The target is an AsnC family transcriptional regulator from Primorskyibacter, possibly a single domain of it.

Target sequence: MTTCVFVQIRCKPGTTYLVADAIALKEIHSELYSTSGEYDLLMKLYIPEGEDVGKFINSHMLDIDGLERTMTTMTFKAF

Starting antibody Fv, numbered sequentially along each chain: VH: EVQLVESGGGLVQPGGSLRLSCAASGFTLSSYAMTWVRQAPGKGLEWVSVIRPKGRTRYADSVKGRFTISRHNSKNTLFLQMNSLRAEDTAVYYCARISAQSGWDVWGQGTTVTVSS VL: DIQMTQSPSSLSASVGDRVTITCRASQSIHLFLNWYQQKPGKAPKLLIFAASKLHTGAPSRFSGSGSGTDFTLTISSLQPEDFATYYCQQSSIFSPSTFGQGTKLEIK

Co-folded model of the target and the binder:
């Protein structure tokens, strides 16, 4: 059973498309959107069974230039 | 050491088919986006196709419907299946790796495809 | 598709000269611009990616600048081995990649 999480990503000014491209090239996500408001990108991804959520996300995002902060939202049940 | 080696080029008649191979060594091919680029004799570079790590593909309009990019992960090999070949497909075909950290950093030596009657 | 237009199509210059090649995109490509050097019979060699980042194997006399639609490759002091054709490329994974038509650099 895989865990679905959402990650909101705030990018340094002018870097949103570069960050999105880097995420797309790594392709750890199922969906990726640009968004309005406090964050610049919204990423949906599934964490492999048995993986630590934080470790999985950090290990793939550690080296992406332009990231300022992230906020991860765990999910429990889909309707 | 990171390396890409293309093979499978040759002479083929219009309407024919050919499959190109690109063998990767020194890295896991399925962890990267991979691409084909071609160059007609005496002409510039033309992007052909890309495959992303999860298998999503995109094609240049000039080859869409005729060419298929694919890979075989256990063989660490990228492929380009070329069908319904035309004279204008005559070119040297390169494979290349796309890295988020360093761009399109690794290219093969190329393999030549000639389409003529 | 995003069209990439290089200028000039060819040029001749002397060793030691400062050389500038330009590339214009038909719409904004942000920083998604690579520069390549290609010698006859060889594969393209990456010089610059992300508009201005020097590739590890490229000589420091090469530099890139620009964003949006207008980009420049500069060779600060031309060397004999810089005889080649140079290509710019729109490199975003989100659109079909396109290359400029090339700039042939000849050394006097």
């Amino acid at each position: 059973m895989t865990t679905c999480v959402f990650v909101q990503i705030r990018c340094k000014p002018g870097t949103t498309y570069l960050v999105a491209d880097a995420i797309a090239l790594k392709e750890i996500h199922s969906e990726l959107y640009s968004t309005s408001g406090e964050y610049d990108l919204l990423m949906k991804l599934y964490i492999p069974e048995g993986e630590d959520v934080g470790k999985f996300i950090n290990s793939h995002m550690l080296d992406i230039d332009g990231l300022e902060r992230t906020m991860t939202t765990m999910t429990f049940k889909a309707f | 050491e990171v390396q890409l080696v293309e093979s499978g080029g040759g002479l083929v008649q219009p309407g024919g088919s050919l499959r190109l191979s690109c063998a990767a060594s020194g890295f896991t091919l399925s962890s990267y986006a991979m691409t084909w680029v071609r160059q007609a004799p005496g002409k510039g570079l033309e992007w052909v196709s890309v495959i992303r790590p999860k298998g999503r593909t995109r094609y240049a309009d000039s080859v869409k419907g005729r060419f298929t990019i694919s890979r075989h992960n256990s063989k660490n090999t990228l492929f380009l299946q070329m069908n319904s070949l035309r004279a204008e497909d005559t070119a040297v075909y390169y494979c290349a790796r796309i890295s988020a950290q360093s761009g399109w950093d690794v290219w093969g030596q190329g393999t030549t495809v000639t389409v003529s009657s | 598709d995003i069209q990439m237009t290089q200028s000039p199509s060819s040029l001749s210059a002397s060793v030691g000269d400062r050389v500038t090649i330009t590339c214009r995109a038909s719409q904004s490509i942000h920083l998604f611009l690579n520069w390549y050097q290609q010698k006859p019979g060889k594969a393209p060699k990456l010089l610059i990616f992300a508009a201005s980042k020097l590739h590890t194997g490229a000589p420091s006399r090469f530099s890139g600048s620009g964003s949006g639609t207008d980009f420049t490759l500069t060779i600060s002091s031309l060397q004999p081995e810089d005889f080649a054709t140079y290509y710019c490329q729109q490199s975003s994974i989100f659109s079909p990649s396109t290359f400029g038509q090339g700039t042939k650099l000849e050394i006097k």

All structures and effects described here are computed predictions, not measurements.

Problem: What does heavy Q101N, in CDR-H3, do to the starting design?

Solution: Predicted affinity falls. Heavy Q101 hydrogen-bonds to and rests against target D63, whereas asparagine, one carbon shorter, finds no stable partner. Heavy A100 also loses target A22 and L25, and new hydrogen bonds from heavy S102 and light S92 to target D21 evidently do not compensate. The mutation is dropped.

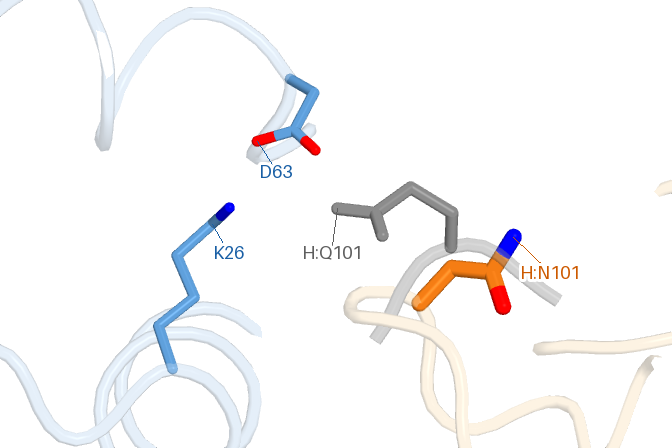
Heavy Q101N near target K26 and D63, with the old side chain gray, the new one orange and target residues blue. Throughout, dashed lines are the polar contacts of just the one model drawn; the description keeps to bonds found in a majority of the models.

Problem: How does the starting design respond to heavy R52Q, heavy R56K and light F94V together?

Solution: Predicted affinity decreases sharply, and the variant has no reliable binding pose. Glutamine cannot keep the salt bridge from heavy R52 to target E27, and valine is much smaller than light F94, which covers target A20, D21 and A24. Heavy R56 only grazes E27. No single mutation can be blamed, and none is kept.

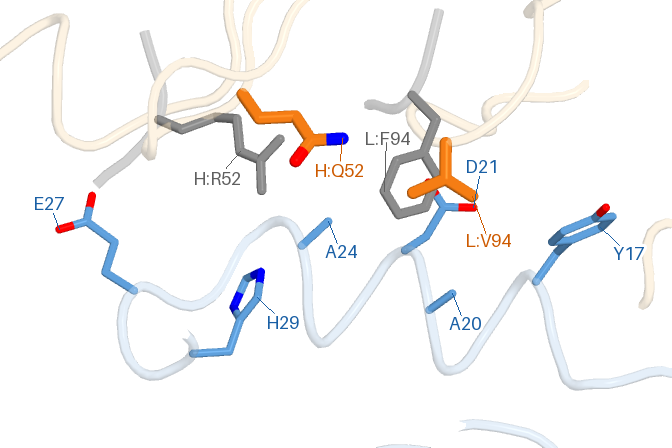
Light F94V and heavy R52Q, with target Y17, A20, D21, A24, E27 and H29.

Problem: What follows from heavy P53Y in CDR-H2?

Solution: The mutation is predicted to improve binding, making this variant the best design so far. Proline touches only target E27. Tyrosine lies against target L25 and K26, and its backbone hydrogen-bonds to E27 and to the L25 backbone. Replacing proline frees a backbone NH, which probably helps. Heavy G55 also gains a bond to E27, while heavy R52 trades its salt bridge for a hydrogen bond to the target A24 backbone.

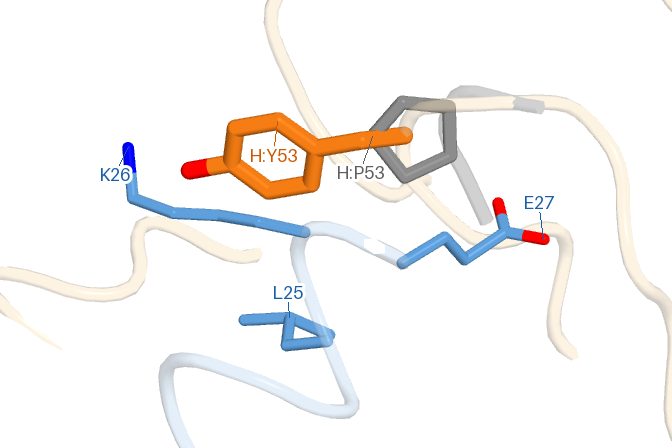
Heavy P53Y with target L25, K26 and E27, the old binder superimposed on the new pose.

Problem: With heavy Y53 in place, what is the effect of nearby heavy G55N?

Solution: It is predicted to destabilize the complex severely, so glycine stays. Heavy G55 bonds to target E27 through its backbone, but the variant cannot be placed on the target with confidence. The loop may need a shape that glycine adopts most easily.

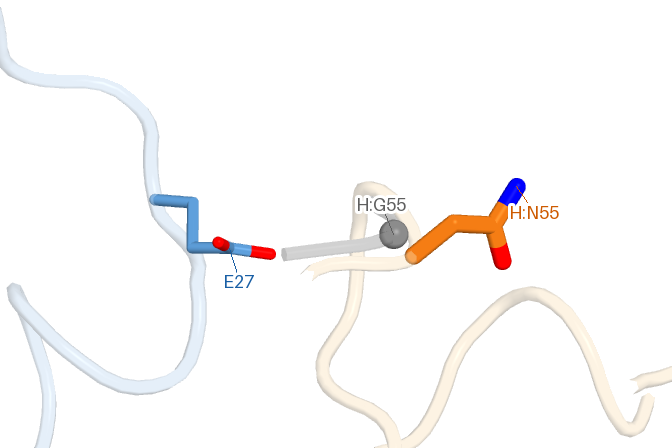
Heavy G55N beside target E27.

Problem: And heavy G55Q?

Solution: Predicted affinity decreases, though less than with asparagine, and glycine again stays. The backbone bond to target E27 survives, so the contacts do not explain the loss. Both results fit a site with little tolerance for a side chain.

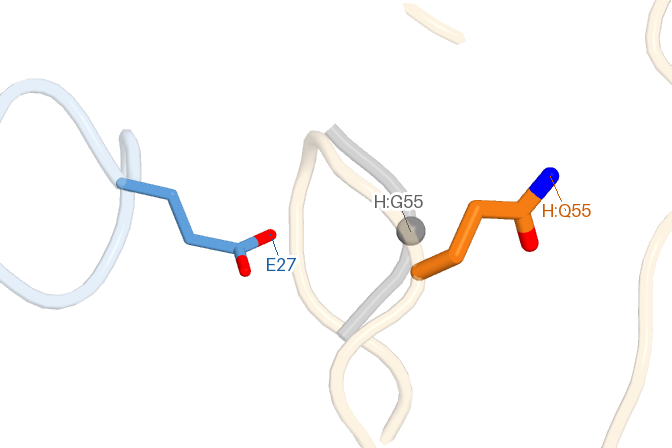
Heavy G55Q beside target E27.

Problem: What happens with light I93P in CDR-L3?

Solution: Predicted affinity falls steeply, and the mutation is discarded. Light I93 sits against target D21 and L25 and hydrogen-bonds to D21 through its backbone, while the proline variant has no dependable pose. Proline lacks a backbone NH and changes the side chain's shape, so it may disrupt both interactions.

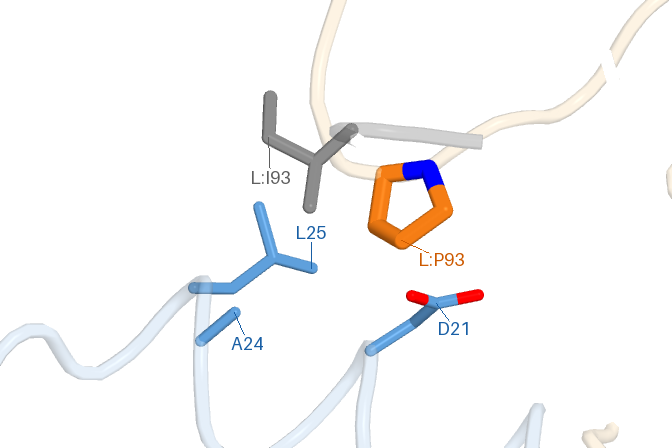
Light I93P with target D21, A24 and L25.

Problem: How does heavy A100I, in CDR-H3, affect the best design so far?

Solution: Predicted affinity rises, and the mutation is carried forward. Alanine touches target A22 and K26, whereas isoleucine reaches A22, L25, D63 and I64. The larger hydrophobic side chain probably fills space between the target's helix and its loop at D63 and I64. The gain comes despite losing a salt bridge from light K53 to target D65.

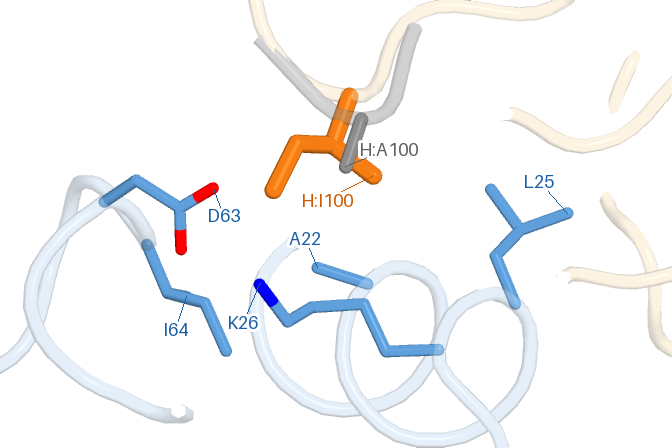
Heavy A100I with target A22, L25, K26, D63 and I64.

Problem: In the design carrying heavy Y53 and I100, what does heavy Y53E do?

Solution: It is predicted to impair binding greatly, and tyrosine is retained. Glutamate keeps the same backbone bonds and still touches target L25 and K26, although heavy K54 loses a bond to the target E27 backbone. A negative charge near E27 and hydrophobic L25 is plausibly a poor substitute for an aromatic ring.

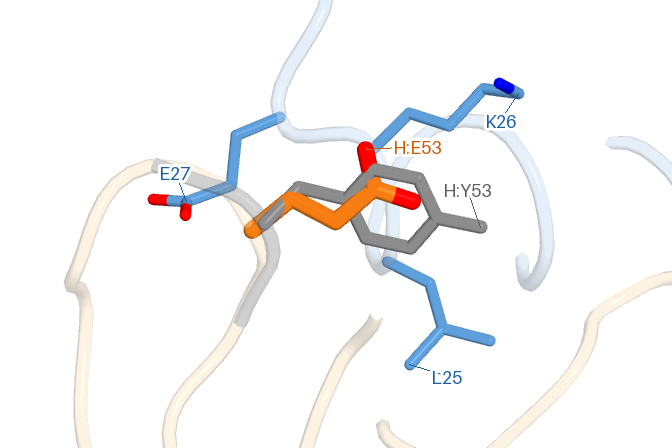
Heavy Y53E with target L25, K26 and E27.

Problem: What is the combined effect of heavy I100S, heavy Q101N and light I93Y?

Solution: Predicted affinity drops heavily, no trustworthy pose emerges, and all three are set aside. Serine removes the hydrophobic bulk against target A22, L25 and I64. Asparagine shortens the side chain bonded to the target D63 backbone, and tyrosine may crowd target D21 and L25. Their contributions cannot be separated.

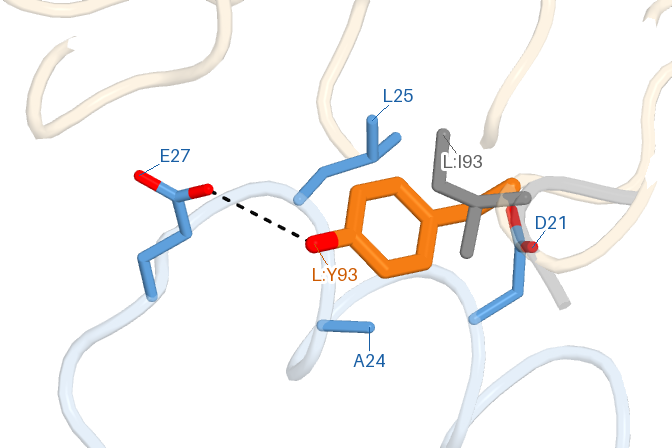
Light I93Y with target D21, A24, L25 and E27.

Problem: How does heavy Y53I compare with the best design so far?

Solution: Predicted affinity is far lower, so tyrosine remains. Isoleucine preserves the contacts with target L25, K26 and E27, and light S92 gains a bond to target D21, so the contacts do not account for the drop. Hydrophobicity alone seems insufficient here, and the ring's flat shape may matter.

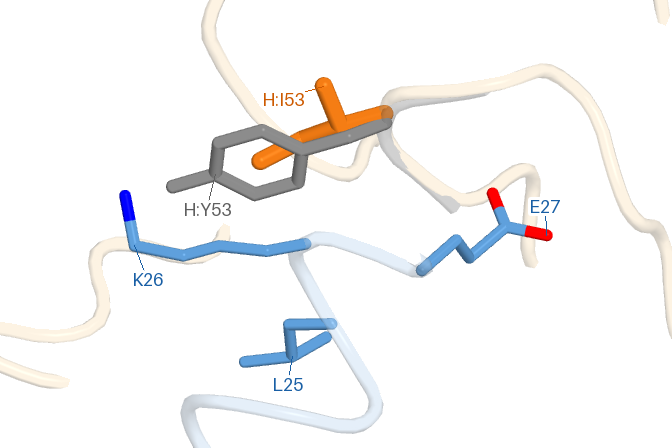
Heavy Y53I with target L25, K26 and E27.

Problem: What comes of light I93S?

Solution: The mutation is predicted to destabilize the complex strongly and is not kept. Serine retains the backbone bond to target D21, adds a side-chain bond to it and still touches target L25. However, its packing against D21 disappears, heavy I98 loses L25, and heavy R52 loses its bond to target A24. Isoleucine's nonpolar bulk appears to be worth more than an extra hydrogen bond.

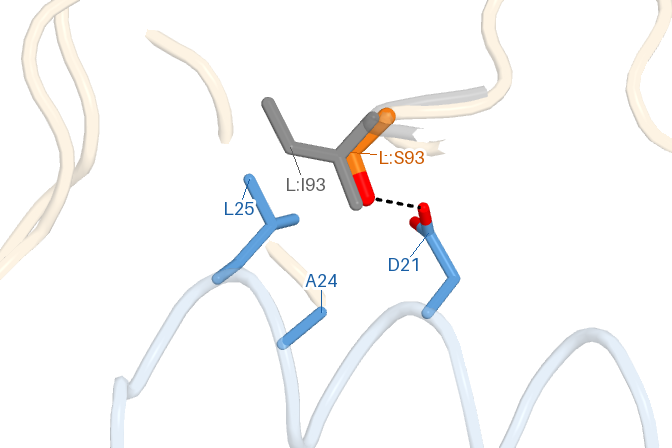
Light I93S with target D21, A24 and L25.

Problem: Next door, what does light F94L change?

Solution: Predicted affinity decreases, and phenylalanine stays. Its ring spans target A20, D21 and A24, while leucine reaches only D21, and light I93 shifts from D21 to A24. A few contacts form elsewhere, but the smaller side chain probably leaves this alanine-rich helix face less well covered.

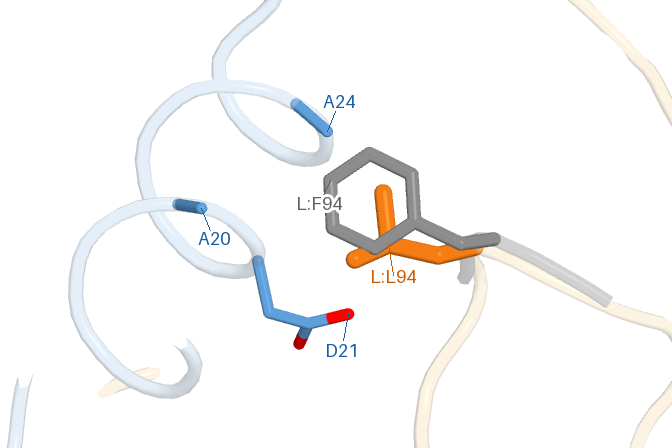
Light F94L with target A20, D21 and A24.

Problem: How do heavy R52L, heavy Q101N and light F32L perform together?

Solution: Predicted affinity increases, and this variant becomes the best design so far. Heavy L52 still touches target E27 but gives up arginine's contacts with A24 and L25. Heavy N101 bonds to the backbone at both target D63 and D65, where glutamine reaches only D63. In CDR-L1, light L32 keeps phenylalanine's contacts with target Y17, L18 and D21. Light A50 gains L18, and heavy I100 gains target K26.

No mutation can take the credit alone. Since heavy Q101N lowers predicted affinity in the starting design, its effect may depend on its neighbors.

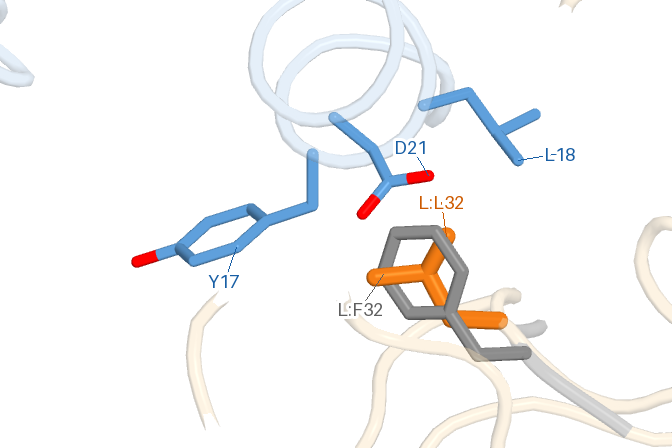
Light F32L with target Y17, L18 and D21.

Problem: From this new design, what does light L32N do?

Solution: Predicted affinity is essentially unchanged, so leucine is kept. Leucine rests on target Y17, L18 and D21, whereas asparagine only brushes the first two. Either this packing contributes little or a new bond from light S92 to D21 offsets its loss.

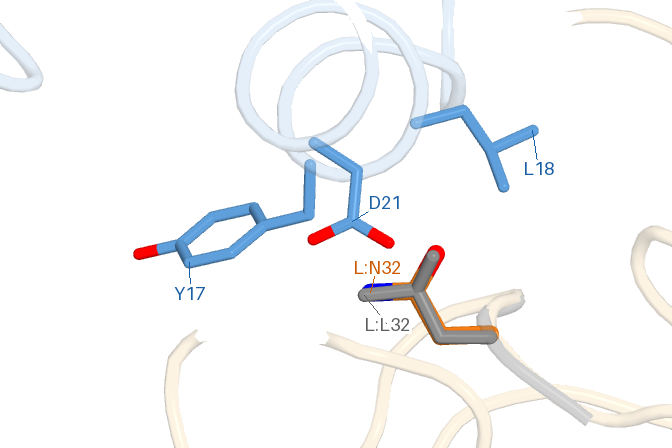
Light L32N with target Y17, L18 and D21.

Problem: What is the result of light F94P?

Solution: It is predicted to impair binding substantially and is dropped. Of the three target residues under the phenylalanine, A20, D21 and A24, proline retains only a faint touch on D21. Light I93 also stops packing against D21. As with leucine, lost coverage is a likely cause, and proline may distort the loop too.

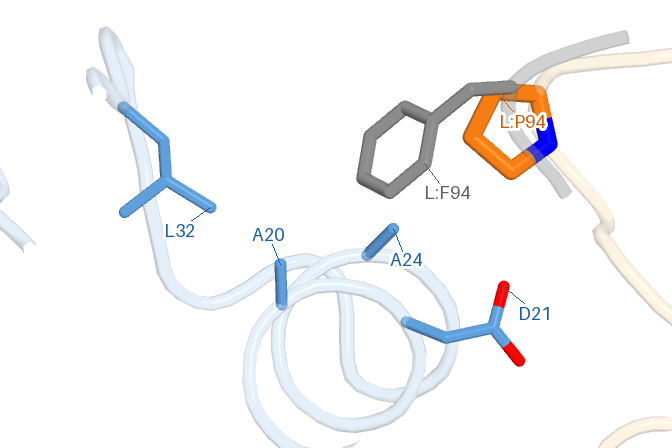
Light F94P with target A20, D21, A24 and L32.

Problem: What about heavy Y53N?

Solution: Predicted affinity falls, and tyrosine is kept. Asparagine holds the same contacts with target L25, K26 and E27, and light K53 regains its salt bridge to target D65. The contacts again leave the loss unexplained, but glutamate, isoleucine and asparagine all trail tyrosine, which suggests that its broad ring matters.

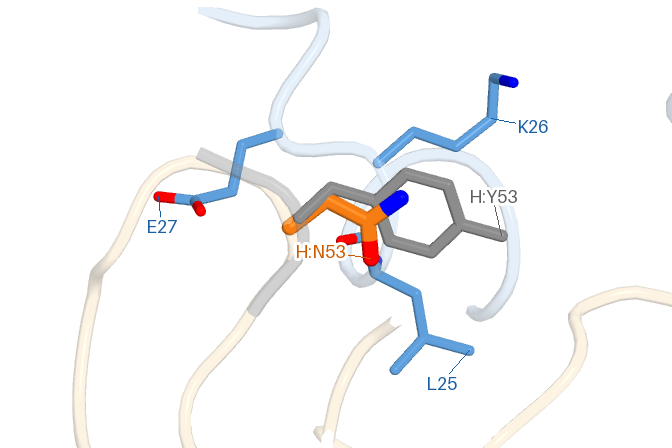
Heavy Y53N with target L25, K26 and E27.

The best design overall carries heavy R52L, P53Y, A100I and Q101N with light F32L. Its interface is confidently modelled, and its predicted affinity is far above that of the start.

Final design: VH: EVQLVESGGGLVQPGGSLRLSCAASGFTLSSYAMTWVRQAPGKGLEWVSVILYKGRTRYADSVKGRFTISRHNSKNTLFLQMNSLRAEDTAVYYCARISINSGWDVWGQGTTVTVSS VL: DIQMTQSPSSLSASVGDRVTITCRASQSIHLLLNWYQQKPGKAPKLLIFAASKLHTGAPSRFSGSGSGTDFTLTISSLQPEDFATYYCQQSSIFSPSTFGQGTKLEIK

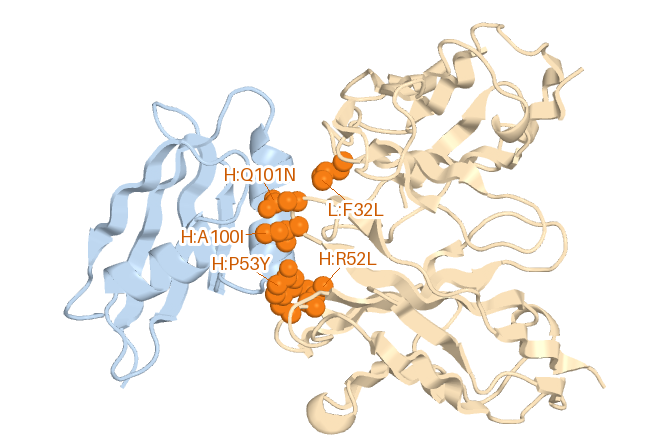
The final complex, with the target pale blue, the binder pale orange and side chains that differ from the start as orange spheres.

The predictions favor a binder that covers the target helix from Y17 to K26 with nonpolar side chains and hydrogen-bonds to the adjacent loops. That means tyrosine at heavy 53 against target L25 and K26, isoleucine at heavy 100 between target A22, L25 and I64, isoleucine at light 93 on target D21 and L25, and phenylalanine at light 94 over target A20 and A24. The backbone of heavy 53 to 56 holds target E27, with glycine preferred at 55. Asparagine at heavy 101 bonds to the target backbone at D63 and D65, though it is favored only alongside other mutations. Light 32 accepts leucine or asparagine.

The predictions disfavor proline at light 93 or 94, smaller side chains at either, an amide side chain at heavy 55, and the nonaromatic replacements tried at heavy 53. Salt bridges to target E27 and D65 appear dispensable, and extra hydrogen bonds to target D21 give no net predicted gain when packing is lost.